# Side-chain requirements of a minibinder against a HepT-like protein

The starting design was a 67-residue minibinder whose two helices lay across a largely helical face of its target, a HepT-like domain-containing protein from unclassified Betaproteobacteria. All structures and binding effects described here were computed, not measured.

Target sequence: MPASFEDQLAVVEELLREVQRMEAGEKRASGARALDGYERELRLAGLAQRIAQAYTIIEGVLAYVARRIDRAPLTGEDWRKKLITKCSQALDTPKRSAVISAALAEDLLELCEFRHVVRNIYPTRLEESRVRENLRRLIRAARDFNAQSREFAAGLGKAKRGRRRLRGQTASTAP

Starting binder sequence: SKELDKQFAKYLKDSGKALKAFNKAFEALKADAKSPKNKKDFLKAKAALSKQFDIYDVLLKKFLAEN

Co-folded model of the target and the binder:
Amino acid sequence: MPASFEDQLAVVEELLREVQRMEAGEKRASGARALDGYERELRLAGLAQRIAQAYTIIEGVLAYVARRIDRAPLTGEDWRKKLITKCSQALDTPKRSAVISAALAEDLLELCEFRHVVRNIYPTRLEESRVRENLRRLIRAARDFNAQSREFAAGLGKAKRGRRRLRGQTASTAP
Amino acid sequence: SKELDKQFAKYLKDSGKALKAFNKAFEALKADAKSPKNKKDFLKAKAALSKQFDIYDVLLKKFLAEN
Repeated sequence: MPASFEDQLAVVEELLREVQRMEAGEKRASGARALDGYERELRLAGLAQRIAQAYTIIEGVLAYVARRIDRAPLTGEDWRKKLITKCSQALDTPKRSAVISAALAEDLLELCEFRHVVRNIYPTRLEESRVRENLRRLIRAARDFNAQSREFAAGLGKAKRGRRRLRGQTASTAP
Repeated sequence: SKELDKQFAKYLKDSGKALKAFNKAFEALKADAKSPKNKKDFLKAKAALSKQFDIYDVLLKKFLAEN
């Protein structure tokens, strides 16, 4: 059964809550005593994996737009970057607003590259500063995406409601 | 295809559940990093999440290409 984009808002809201828990957990850990080298490496790799997973959920929601709303294939090299870029653009055919702002698209492109690093480069070479930078980026992106996805969905709902009003107006002209 | 749409929707929901489960194991490890049980649980959850990433990447590529 196909789901509407509005059904994806629950996925986005839960994602934001999980990202906020990640932020809170890392703030608590900033005051903790240092772990040994192996335990610190495991913790850092785990955080990087959580960032990459959170990004993929956002990407999946955007993929829903590309497949179910735009109905246009995305193939070839850089199809992930094409997905993000296209979702930052308003389209005429089909008519839809941008799903995400240019600023959010920039954050997602960076997170996409970080995900590539996490998935394809040895985790023991991850710099803590890079992981922390991408955590900050993810927190901002999840907040922005929650707000912007809700705005996009509301625009879709208003378009449907406006079409129903036009039909109702024609029906009410026969007293 | 409708089967692909169903697979993707299910996987997206399952990804949220997987993140929550991984976060729980990660927080337990942070609370007591010396626990052999917490280390074992974390490594298991990490491996499970990595496997889901691999499946997702294949599924997403098909999902976007098949439009």

The binder's first helix ran from target Arg67 and Gly60, past Ile57 and Arg50, to Arg43. The chain turned near target Glu39, and the second helix returned along Leu42, Gln49 and Thr56 toward Trp79. Each variant was compared with the parent sequence, meaning the best design up to that point.

## The turn and the second helix

The L29F mutation ranked far higher than the starting design. Leu29, late in the first helix, had made no lasting contact, whereas phenylalanine rested against target Glu39, Leu42 and Arg43. The larger ring probably reached nonpolar surface, including the aliphatic stems of the charged residues, that leucine could not. Phe29 was carried forward.

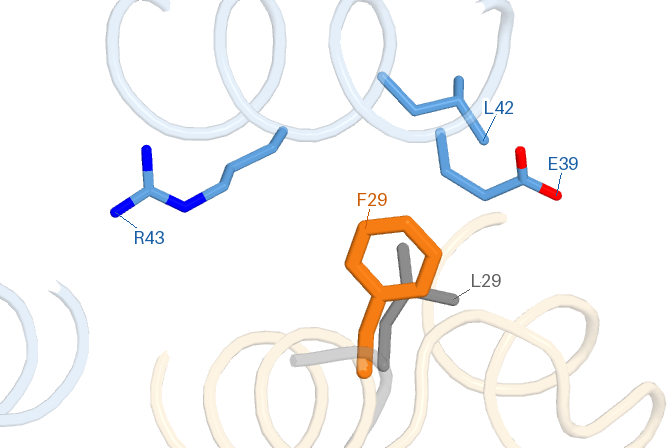
L29F beside target Glu39, Leu42 and Arg43, with the old side chain gray, the new one orange and target residues blue. The close-ups each come from a single predicted structure, whose polar contacts are dashed; the text goes by what most predictions agree on, which may be fewer bonds.

With L49F, predicted binding was essentially unchanged, and the parent was kept. Both side chains lay against target Gln49 and Gln53 from the middle of the second helix, so the extra bulk found no new partner.

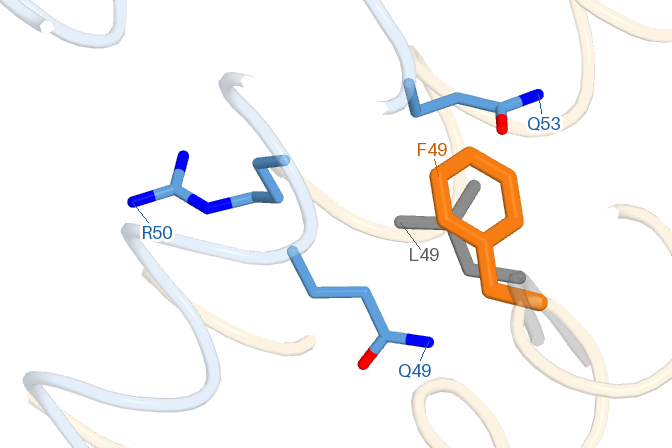
L49F with target Gln49, Arg50 and Gln53.

F63K, near the binder's C terminus, ranked about level with the parent and was not retained. Phenylalanine had covered target Ala63, Tyr64 and Arg67; lysine kept only Arg67, bringing like charges together. New hydrogen bonding between binder Ser50 and target Arg119 may have offset that cost.

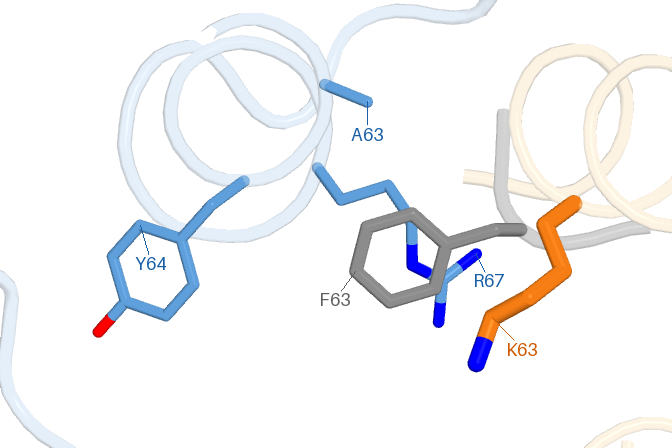
F63K with target Ala63, Tyr64 and Arg67.

Together, K20Y and F63Q were strongly disfavored by the calculation. On the first helix, Tyr20 lost the lysine's contact with target Glu18. Gln63 hydrogen-bonded to the backbone of target Ala63 but no longer touched Tyr64. The tolerance of lysine at position 63 cast suspicion on K20Y, although neither mutation was tested alone.

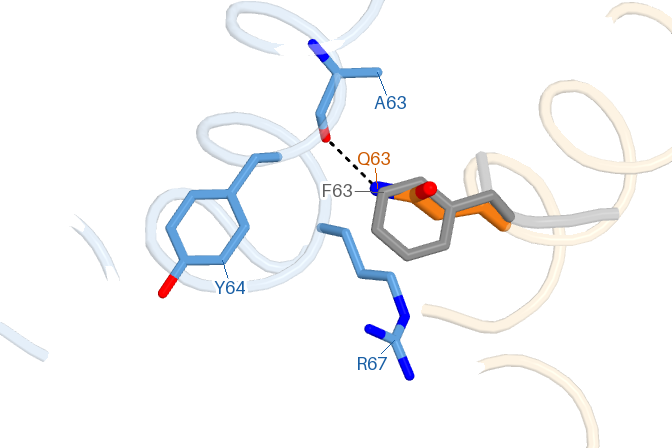
F63Q with target Ala63, Tyr64 and Arg67.

The predicted effect of Y56E in the second helix was neutral, and Tyr56 stayed. Tyrosine had lain over target Thr56 and Gly60 and hydrogen-bonded to Glu59. Glutamate formed salt bridges with target Arg80 and Arg115, plausibly balancing the lost ring and repulsion from Glu59.

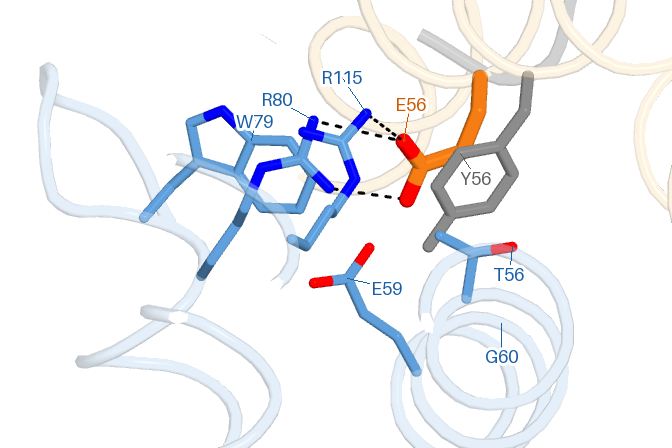
Y56E among target Thr56, Glu59, Arg80 and Arg115.

K39N reduced predicted binding. Lys39, early in the second helix, had formed a salt bridge with target Glu39, while the shorter, neutral asparagine found no stable partner. Binder Phe29 also lost touch with that glutamate, suggesting that the charge pair helped seat this end of the binder.

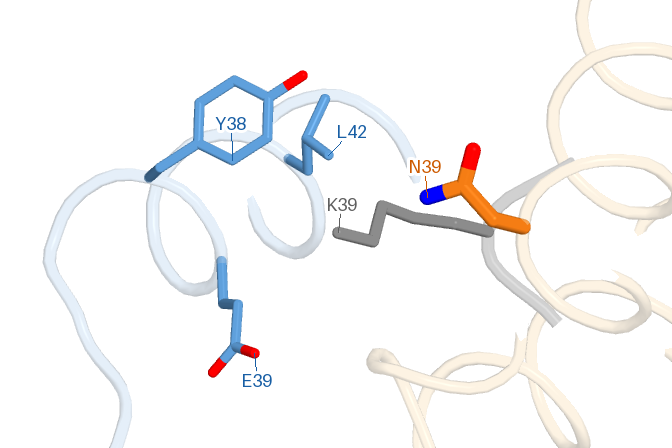
K39N with target Tyr38, Glu39 and Leu42.

## The face of the first helix

The variant combining F26Y and L60Q ranked higher and became the parent sequence. Tyr26 gained a hydrogen bond to target Glu26 and stayed against Arg43 and Arg50, giving up Gly46 and Leu47. On the second helix, Gln60 kept the leucine's contact with target Trp79 but not Glu59. The new hydrogen bond offered one explanation, but this comparison could not separate the mutations.

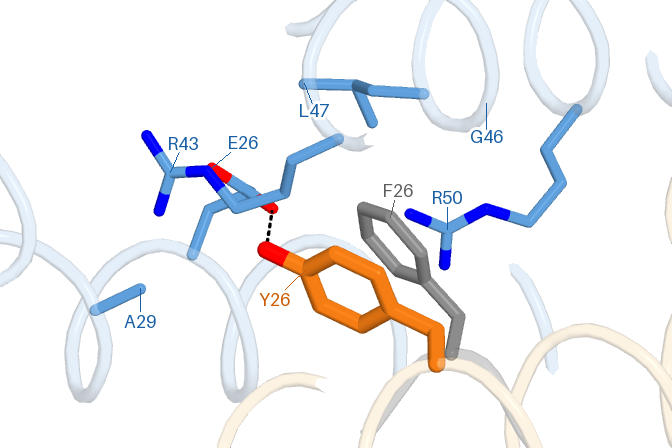
F26Y among target Glu26, Arg43, Gly46, Leu47 and Arg50.

For F8N, the predicted effect was strongly negative. Phe8, near the binder's N terminus, had covered target Gly60, and asparagine made no persistent contact. Glycine leaves an exposed patch on a helix, which a broad ring could probably cover far better than a small amide.

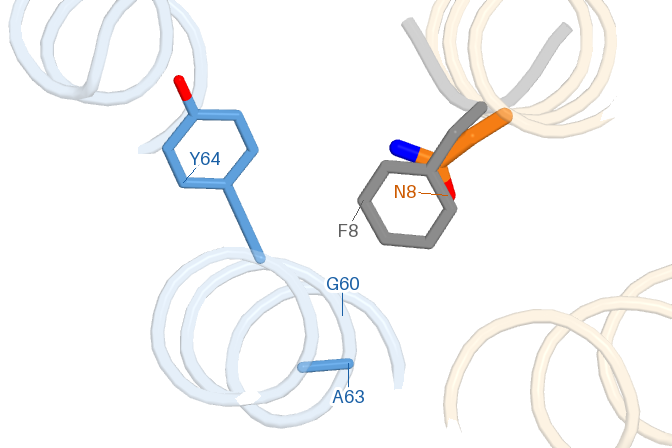
F8N with target Gly60, Ala63 and Tyr64.

K30L improved predicted binding and was carried forward. At the end of the first helix, Lys30 had hydrogen-bonded to the backbone of target Gly25 and touched Ala29. Leucine instead leaned on target Arg43. A nonpolar side chain likely suited the arginine's stem while removing positive charge from its neighborhood.

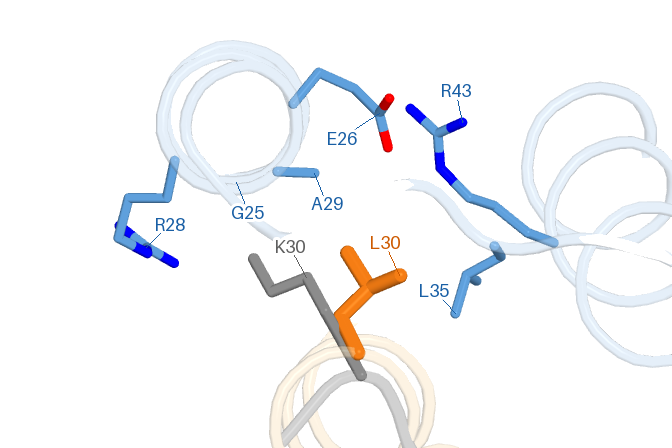
K30L with target Gly25, Ala29 and Arg43.

## The body of the second helix

The Y56F variant ranked lower than its parent. Phenylalanine still touched target Thr56 but lost the tyrosine's packing against Glu59 and Gly60 and its hydrogen bond to Glu59. Since glutamate had been tolerated earlier, the position appeared to need a polar group able to engage nearby target charges more than it needed a ring.

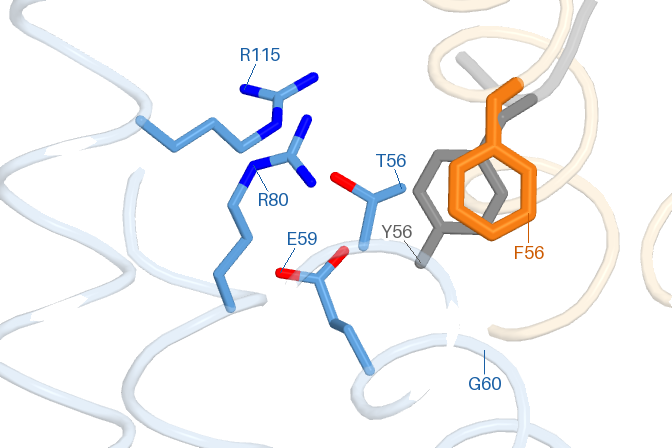
Y56F with target Thr56, Glu59 and Gly60.

L43F was neither favored nor disfavored, and it was not adopted. Leu43 had only grazed target Tyr38 and Leu42. Phenylalanine settled against Leu42, but this peripheral contact apparently added little.

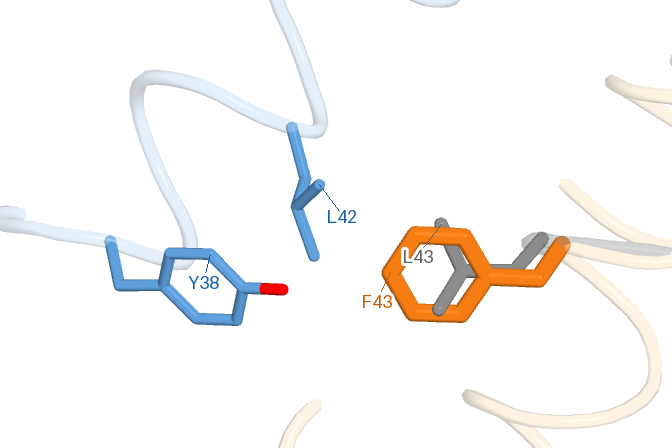
L43F with target Tyr38 and Leu42.

Pairing K46S with Q60M left predicted binding about the same, so the parent stood. Ser46 preserved hydrogen bonding to target Gln49 while losing the lysine's packing against Ala45 and Gln49. Methionine, like glutamine, lay against target Trp79. Both sites seemed permissive, although opposing effects could have cancelled.

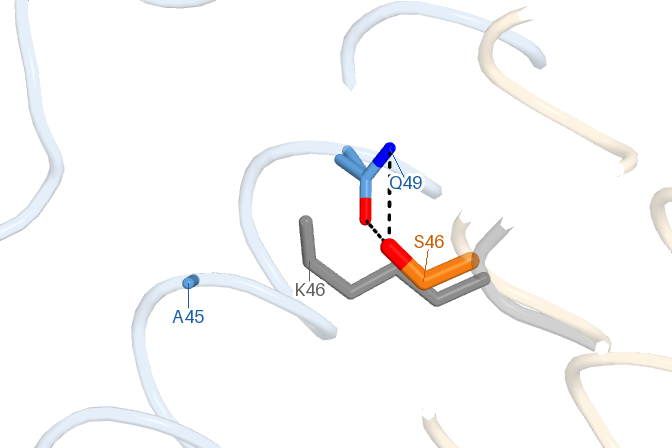
K46S with target Ala45 and Gln49.

F42Q sharply reduced predicted binding. Phe42 had rested on target Leu42, whereas glutamine held no regular contact. The binder also shifted, and its distant Asp5 lost a salt bridge with target Arg67. The hydrophobic contact near the turn therefore seemed to help position the whole binder.

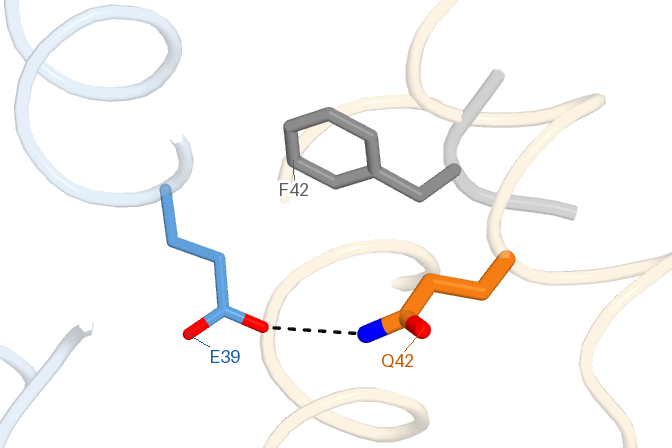
F42Q near target Glu39, with the old binder overlaid on the new pose.

## The C-terminal end and the central interface

E66Q had no appreciable predicted effect and was set aside. Glutamine gave up the salt bridge between binder Glu66 and target Arg67 without replacing it. That pair may have mattered little because binder Asp5 also engaged the arginine.

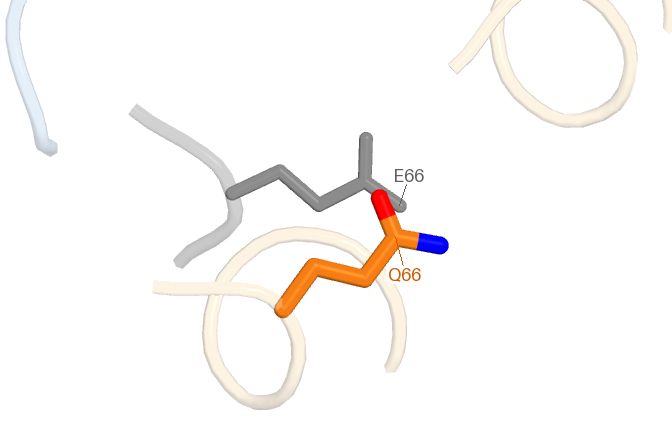
E66Q, with the old binder overlaid on the new pose and no target residue near enough to draw.

The L64S variant ranked alongside the parent, which was kept. Leucine's contact with target Trp79 gave way to a serine hydrogen bond to the backbone of target Leu74, apparently an even exchange beside this loop.

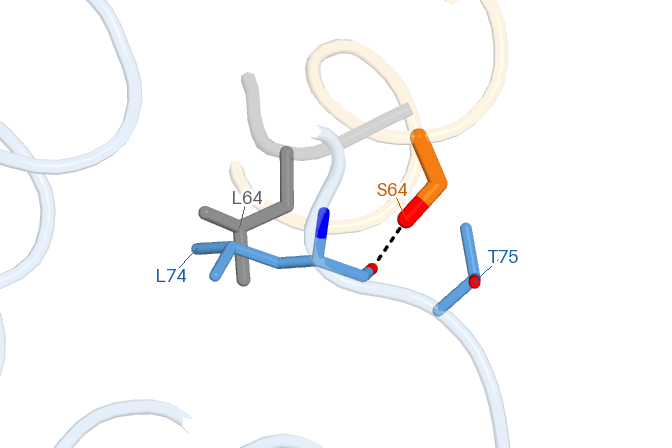
L64S with target Leu74 and Thr75, the old binder overlaid on the new pose.

L12Y combined with Y56F was disfavored by the calculation. Leu12 had sat on target Ile57 and Gly60, but tyrosine merely brushed Met1, and the binder moved on the target. Phe56 again retained only target Thr56. Because Y56F alone had already ranked lower, the cost of L12Y remained uncertain.

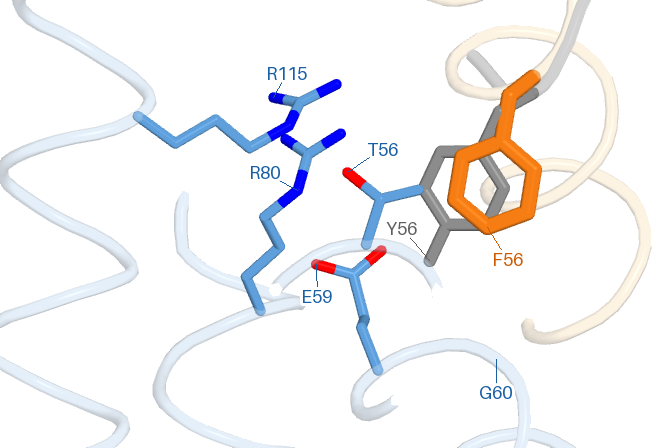
Y56F in the double variant, with target Thr56, Glu59 and Gly60.

The reversion Y26F left predicted binding roughly unchanged, and Tyr26 was retained. Phenylalanine lost the hydrogen bond to target Glu26 but recovered Gly46 and Leu47. Either ring thus seemed adequate, weakening the case that the hydroxyl explained the earlier gain. L60Q may have contributed, but it was never isolated, and position 30 had since changed.

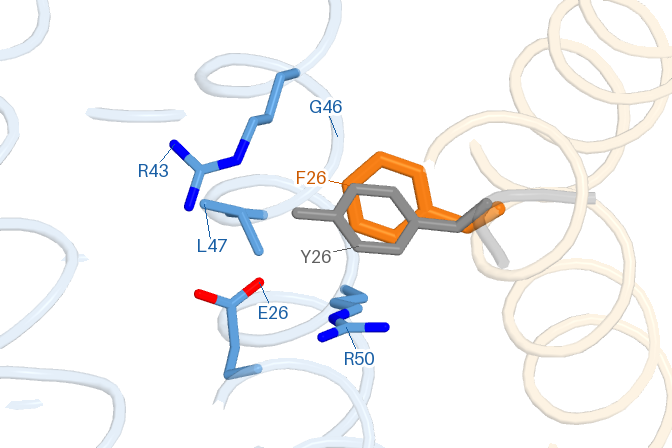
Y26F among target Glu26, Arg43, Gly46, Leu47 and Arg50.

## The interface as a whole

The best design carried F26Y, L29F, K30L and L60Q, and it ranked far higher than the start, with a confidently predicted interface.

Final binder sequence: SKELDKQFAKYLKDSGKALKAFNKAYEAFLADAKSPKNKKDFLKAKAALSKQFDIYDVLQKKFLAEN

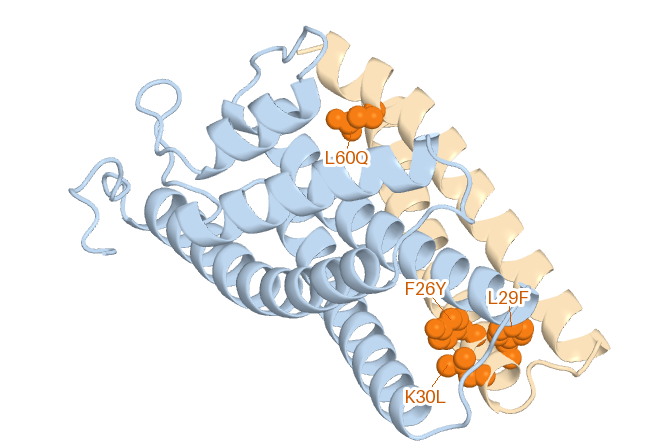
The final complex, with the target pale blue, the binder pale orange and side chains differing from the start as orange spheres.

The predictions favored hydrophobic anchors at both ends of the binder. Near the turn, Phe29, Leu30 and Phe42 covered the surface around target Leu42 and Arg43, while at the opposite end Phe8 covered target Gly60. They also favored a positive side chain at binder position 39, facing target Glu39, and a polar group at position 56 able to reach target Glu59 or the nearby arginines. Either phenylalanine or tyrosine served at position 26.

The calculation argued against replacing the rings at binder positions 8 and 42 with polar amides, removing the charge at 39, or placing a purely nonpolar ring at 56. Tyrosine at 12 or 20 was suspect, though only on evidence from paired mutations. Larger rings at 43 and 49 brought no predicted benefit, and positions 63, 64 and 66 each tolerated a polar replacement made alone, suggesting that the binder's C-terminal end had room for variation.